Mutational analysis of a nanobody designed against BolA-like protein 1

Target, BolA-like protein 1 from Cyanidiaceae: MRPSSALLGSVREQIEKKLRSALEPSVLEVIDDSHRHDGHFGKPRRGETHFRVVVVSSHFEGLPLRERHRRIYQILQQELDDAVHALQLETRTPAEATTVLPSK

Starting nanobody: DVQLQESGGGLVQAGGSLRLSCAASGSTVFGYNGGWWRQAPGKEREFVARIMKDIYIKLADSVKGRFTISIDSAENTLALQMNRLKPEDTAVYYCFAYSGRDYWGQGTQVTVSS

Predicted structure:
Amino acid sequence: MRPSSALLGSVREQIEKKLRSALEPSVLEVIDDSHRHDGHFGKPRRGETHFRVVVVSSHFEGLPLRERHRRIYQILQQELDDAVHALQLETRTPAEATTVLPSK
Amino acid sequence: DVQLQESGGGLVQAGGSLRLSCAASGSTVFGYNGGWWRQAPGKEREFVARIMKDIYIKLADSVKGRFTISIDSAENTLALQMNRLKPEDTAVYYCFAYSGRDYWGQGTQVTVSS
Repeated sequence: MRPSSALLGSVREQIEKKLRSALEPSVLEVIDDSHRHDGHFGKPRRGETHFRVVVVSSHFEGLPLRERHRRIYQILQQELDDAVHALQLETRTPAEATTVLPSK
Repeated sequence: DVQLQESGGGLVQAGGSLRLSCAASGSTVFGYNGGWWRQAPGKEREFVARIMKDIYIKLADSVKGRFTISIDSAENTLALQMNRLKPEDTAVYYCFAYSGRDYWGQGTQVTVSS
């Protein structure tokens, strides 16, 4: 009998653990935004499928935005292949985070 | 607010090709997640392809090697190139996007004759 994803830790917790390990962020927010997801998959609403992620890390220094995102997609390859359907990213260096920049 | 509109469906012989396009009005919604799903008569809607920032791409196993998904950011459109079409690809194809909420197109019919 295979364990459910809840027994292995939540998708949110898996994302958080991987990003902390790989990027050593000074700020990390992983927000499950799945309440916007309707039930078109034909199952009870038990999805952690939509995430918004904010990462502040010195590992982004010198990297353009596209490369920062590429690294995150590589770190989270398994989650993107399995459960995550939508991922919205905000990435900054510590220097960028101390400057109030509108990101919208 | 945001509206998605598919185009490019139609009737094609097996082995042929079609290119579906999905235009978004209202805002740039394909920057995070765009995709295609399909529904054949008598079956449930099924995943076909997903793309995030033209970097991450996932295709359903049944269409790998035959279908290609892409985004044209300048025109705010999502495309699905379908090659070597088979009768089992016959379905209504729906464009999908996520930007704070889910957006779905109305669907376009693809019919593949043998």

In the starting model, CDR2 lay against a helical surface of the target comprising Arg66, Arg70, Tyr73, Leu80 and Asp81. CDR3 reached the target's strand residues His50 and Ala86, along with His37. Residues are numbered sequentially, not by an antibody scheme, and all mutations were in the nanobody. Structures and effects on binding were computed, not measured, each effect being a judgement of the modelled interface. Each variant was built on and compared with the current lead, initially the starting nanobody.

1. K58S with F96Y was predicted to be deleterious. Lys58 in CDR2 had rested against target Asp81, whereas Phe96 in CDR3 had no consistent partner. The variant could not be placed reliably on the target, and neither mutation could be singled out.

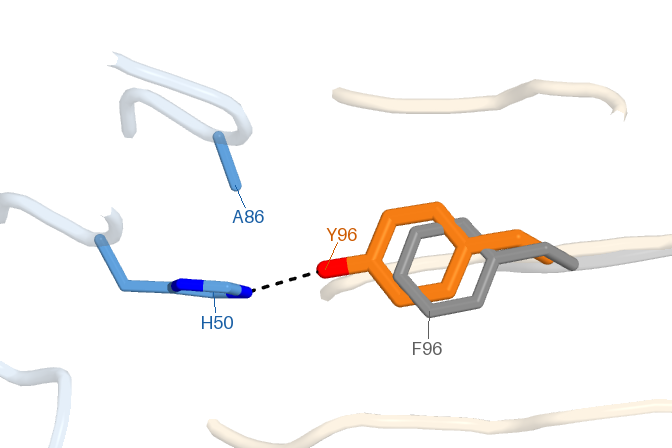
F96Y near target His50 and Ala86, with the old side chain in gray, the new one in orange and target residues in blue. Dashes in these pictures mark polar contacts in a single prediction; the discussion ignores those that don't recur across predictions.

2. M52L with F96Y was predicted to be neutral and was not retained. In CDR2, Leu52 kept methionine's contacts with target Tyr73 and Leu80 but not Ala86, while the added hydroxyl allowed Tyr96 to hydrogen-bond to target His50. Nanobody Asn33 and Arg50 gained contacts and Trp104 lost target His40, so gains and losses may have cancelled.

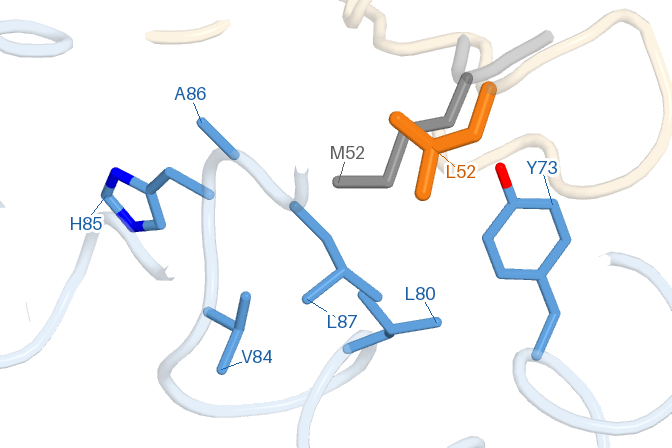
M52L with target Tyr73, Leu80 and Ala86.

3. Y32P, Y98N and D102Y together were expected to reduce affinity. Tyr32 in CDR1 had no stable contact, but in CDR3 Tyr98 had covered target His50 and Ala86 and hydrogen-bonded to Asp33, and Asp102 had hydrogen-bonded to His50. Replacing both partners of that histidine may explain why the binding mode became uncertain.

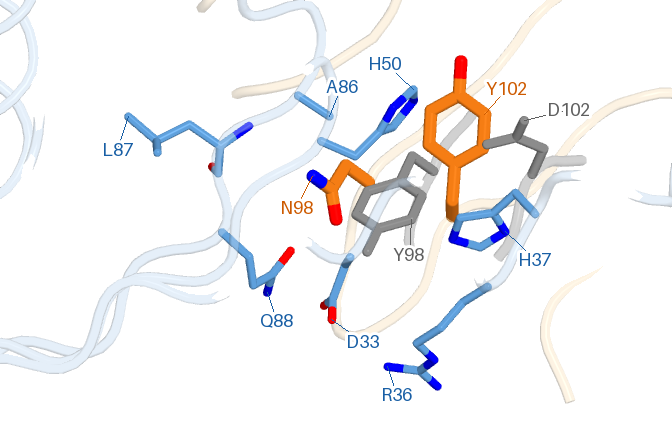
D102Y and Y98N with target Asp33, His37, His50 and Ala86.

4. With Y32L and K58N, the modelled interface deteriorated. Of the original residues, only Lys58 had consistently touched the target, at Asp81. No dependable complex emerged, leaving the cause unresolved.

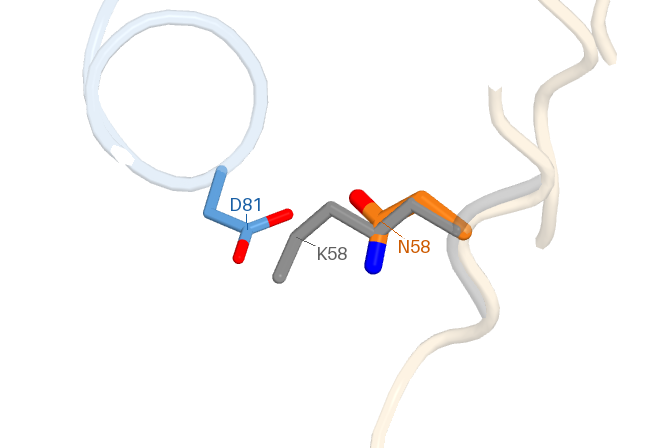
K58N near target Asp81, with the variant overlaid on the earlier pose.

5. M52F with I55V was predicted to diminish binding. Met52 and Ile55 had both contacted target Tyr73, with Ile55 also lying along Arg66 and Arg70. Enlarging one side chain while shortening its neighbour may have spoiled their joint fit, although the variant's placement was too uncertain to show this.

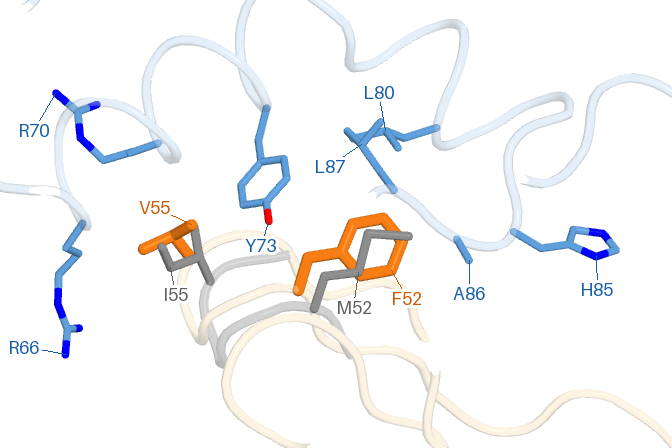
M52F and I55V with target Arg66, Arg70, Tyr73 and Leu80.

6. Combining M52I and Y56F was expected to reduce affinity, and gave no well-defined complex. Tyr56 in CDR2 had lain against target Tyr73 and Leu80 and hydrogen-bonded to Asp81. Phenylalanine lacks the hydroxyl for such bonding, but branching at position 52 could also have contributed.

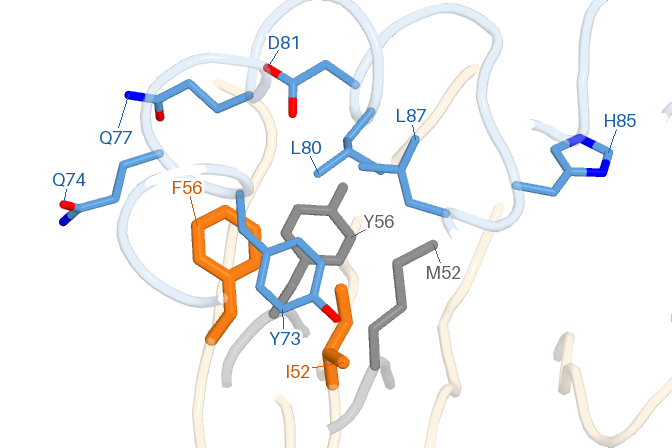
Y56F and M52I with target Tyr73, Leu80 and Asp81.

7. K58S with L59Y was predicted to be beneficial, and this variant became the current lead. Ser58 hydrogen-bonded to target Asp81, which lysine had only leaned against, and Tyr59 grazed the same residue. The nanobody shifted, bringing its framework Phe47 onto Asp81 and its Arg50 closer to target Leu80 and the His85 backbone. Met52 left Leu80, and Tyr56 and Tyr98 lost hydrogen bonds to target Asp81 and Asp33, respectively. Since K58S also appeared in variant 1, its effect seemed to depend on the accompanying mutation.

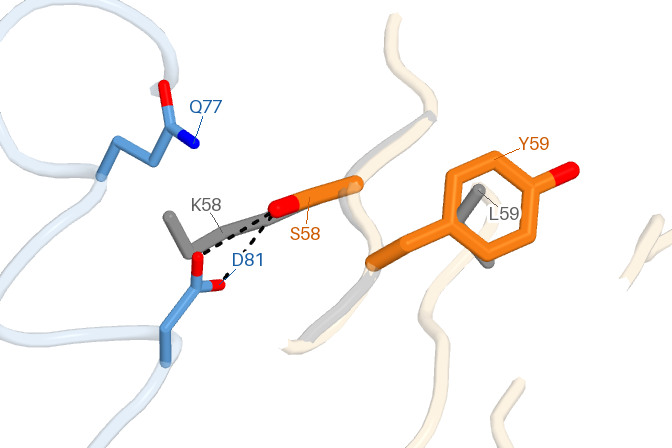
K58S and L59Y near target Gln77 and Asp81, with the previous nanobody overlaid on the new pose.

8. D54Q alone was predicted to be strongly deleterious. Asp54 in CDR2 had hydrogen-bonded to target Arg70 through its backbone, which glutamine shares, so that contact did not explain the loss of a reliable binding mode. The negative charge may have mattered beside target Arg66, its salt-bridge partner in the starting model.

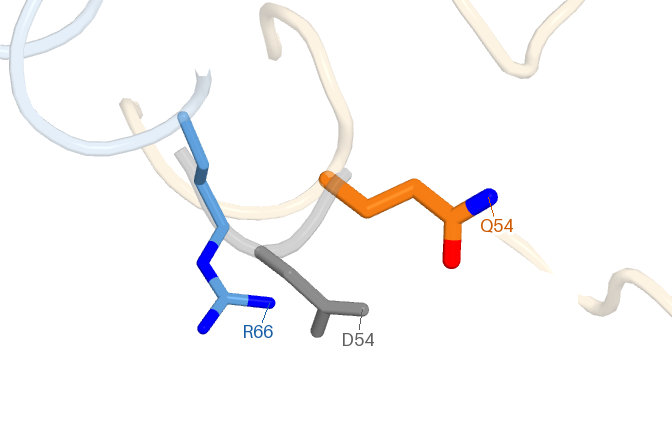
D54Q near target Arg66, with the variant overlaid on the earlier pose.

9. The modelled interface deteriorated sharply with Y56V. In the current lead, Tyr56 lay across target Tyr73 and Gln74. Valine was probably too short to cover this helical surface, and the variant found no convincing orientation.

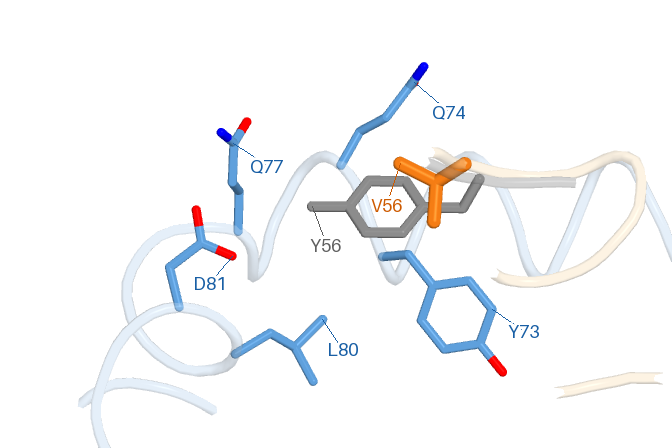
Y56V near target Tyr73, Gln74 and Gln77, with the variant overlaid on the earlier pose.

10. G31T, M52L and K53P together were expected to enhance affinity, and all were carried forward. Leu52 preserved the hydrophobic contact with target Tyr73, while positions 31 and 53 had no stable partner before or after. Nanobody Asn33 and Arg50 lost hydrogen bonds to the target His85 backbone, and Ile55 left Tyr73, so contacts did not account for the gain. Replacing glycine and introducing proline may have stiffened CDR1 and CDR2.

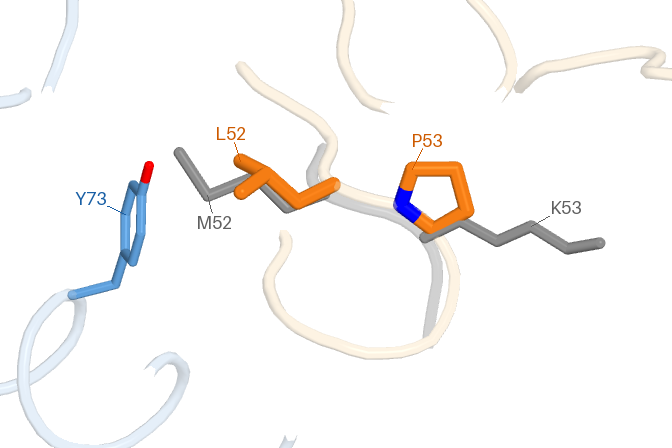
M52L and K53P with target Tyr73.

11. L52P with D102N was predicted to diminish binding greatly, and the complex became ill-defined. Leu52 had touched target Tyr73, and Asp102 had hydrogen-bonded to target His50. Proline may have distorted CDR2 next to Pro53, or neutral asparagine may have partnered the histidine less well.

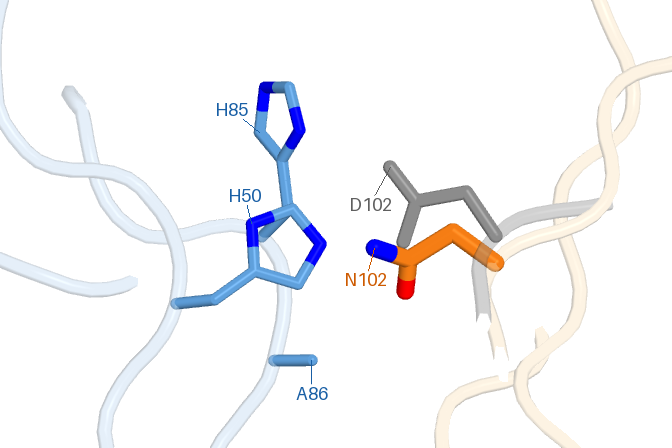
D102N near target His50, His85 and Ala86, with the variant overlaid on the earlier pose.

12. A large reduction in affinity was expected for I55V with D102R, which could not be positioned with confidence. Ile55 had spanned target Arg66, His69 and Arg70. Valine offered less surface there, and arginine reversed the charge facing target His50; either could have been responsible.

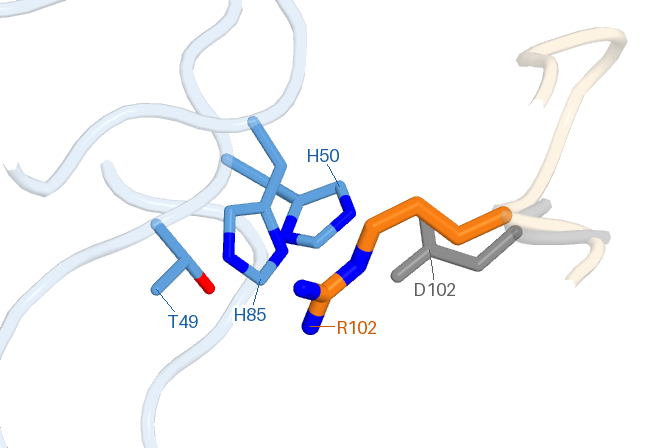
D102R near target Thr49, His50 and His85, with the variant overlaid on the earlier pose.

13. L52F with Y59F was predicted to be deleterious. Phe52 still met target Tyr73 and Phe59 still brushed Asp81, while nanobody Ile55 exchanged target His69 for Tyr73. These small differences did not clearly explain the result, though an aromatic ring at 52 brought no new partner.

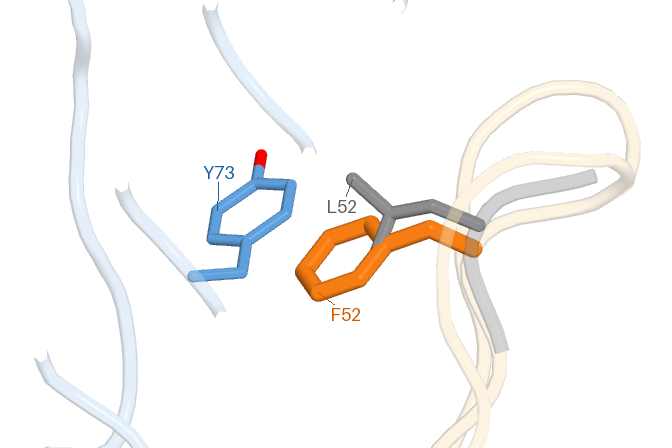
L52F with target Tyr73.

14. Y56I was expected to reduce affinity substantially. Ile56 reached target Tyr73 but not Gln74, and neighbouring Ile55 lost target His69. Together with Y56V, this suggested that a branched aliphatic side chain could not replace the broad tyrosine ring.

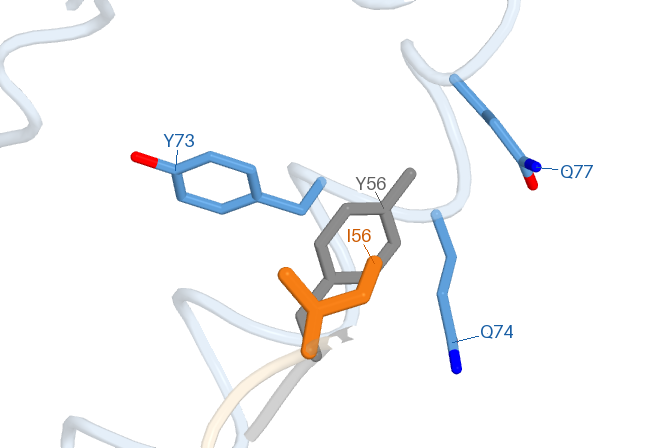
Y56I with target Tyr73, Gln74 and Gln77.

15. Y98V was predicted to diminish binding. Tyr98 had extended over target His50, Ala86 and Gln88 and hydrogen-bonded to Gln88, whereas Val98 retained only Ala86. The smaller, nonpolar side chain apparently left too much of the strand surface uncovered.

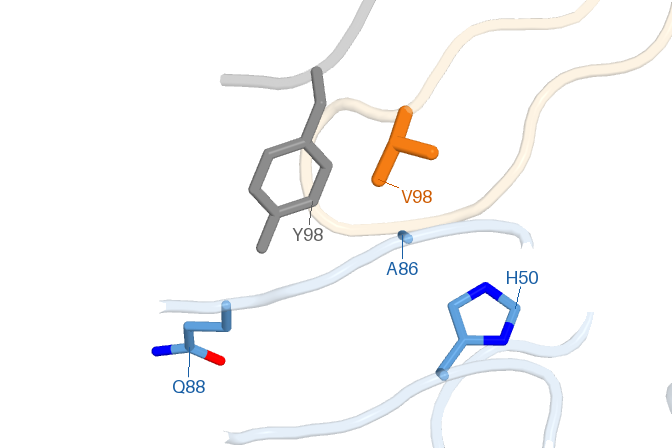
Y98V with target His50, Ala86 and Gln88.

16. With G34A, the modelled interface improved, and the variant became the current lead. Position 34 in CDR1 made no stable target contact as either residue. However, nearby Tyr32 now lay against and hydrogen-bonded to target His69, which Ile55 released, and Asn33 regained its bond to the target His85 backbone. The added methyl group probably acted indirectly, by favoring a suitable CDR1 conformation.

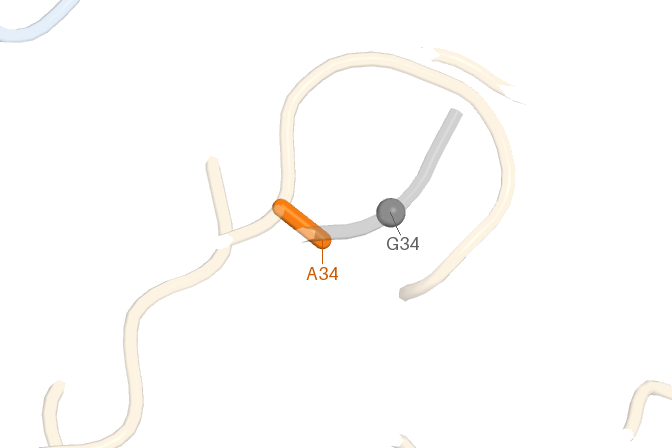
G34A, with no target residue close enough to be drawn.

17. R50K with Y56H was predicted to be highly deleterious, leaving no credible binding mode. Arg50 in CDR2 had contacted target Tyr73 and Leu80, hydrogen-bonded to the Leu80 and Val84 backbones, and formed a salt bridge with Asp81. Lysine keeps the charge but lacks the guanidinium group's spread of donors, and histidine offers less surface than Tyr56 to target Tyr73 and Gln74. Their effects were not separated.

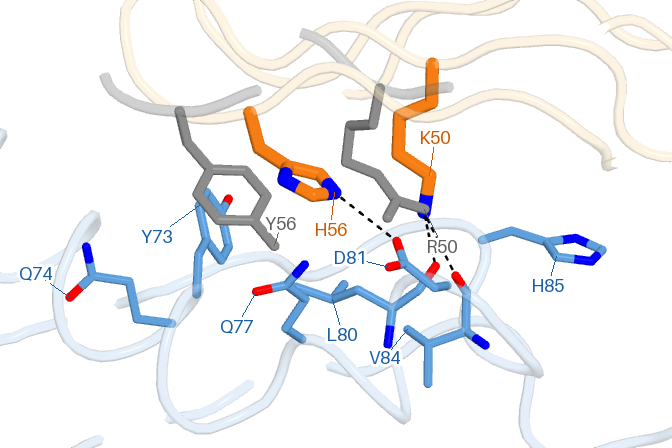
R50K and Y56H with target Tyr73, Gln74, Leu80, Asp81 and Val84.

18. D54G, I55Q and R101Y together were expected to reduce affinity markedly, and the nanobody's placement became unreliable. Ile55 had rested along target Arg66 and Arg70, while Asp54 and Arg101 only skimmed target Arg66 and His37, respectively. Removing both the acidic and the hydrophobic residue beside the target's arginines was a plausible cause, but R101Y could not be excluded.

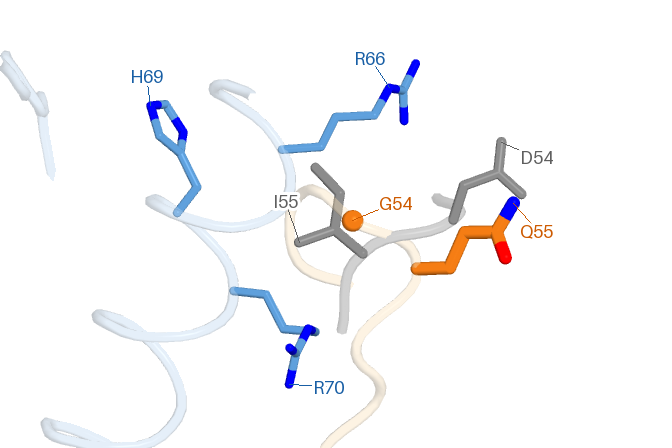
I55Q and D54G near target Arg66, His69 and Arg70, with the variant overlaid on the earlier pose.

The best design overall was variant 16, carrying G31T, G34A, M52L, K53P, K58S and L59Y. Its interface was modelled with confidence, and it was predicted to bind far better than the starting nanobody.

Final nanobody: DVQLQESGGGLVQAGGSLRLSCAASGSTVFTYNAGWWRQAPGKEREFVARILPDIYISYADSVKGRFTISIDSAENTLALQMNRLKPEDTAVYYCFAYSGRDYWGQGTQVTVSS

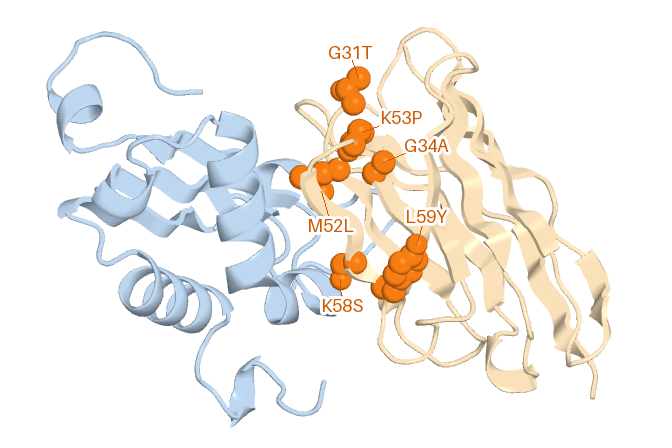
The final complex, with the target in pale blue, the nanobody in pale orange and side chains differing from the start as orange spheres.

On the target's helical surface, the predictions favored nanobody Tyr56 across Tyr73 and Gln74, leucine at 52 against Tyr73, and Ile55 along Arg66 and Arg70, with Asp54 kept nearby. Around target Leu80 and Asp81, they favored the charge and hydrogen-bond donors of Arg50, together with Ser58 and Tyr59 as a pair. At target His50 and Ala86, they favored the large Tyr98 ring and acidic Asp102. Framework aromatics, including Trp37, Tyr94 and Trp104, covered target His40, Phe41 and His85 between them but were not varied. Residues without direct contacts also counted: Ala34, and Thr31 and Pro53 as introduced with Leu52, may have shaped the loops. The clearest changes to avoid were aliphatic replacements for Tyr56 or Tyr98 and glutamine at 54. Replacing Arg50, Ile55 or Asp102 was also disfavored, although only tested alongside other mutations.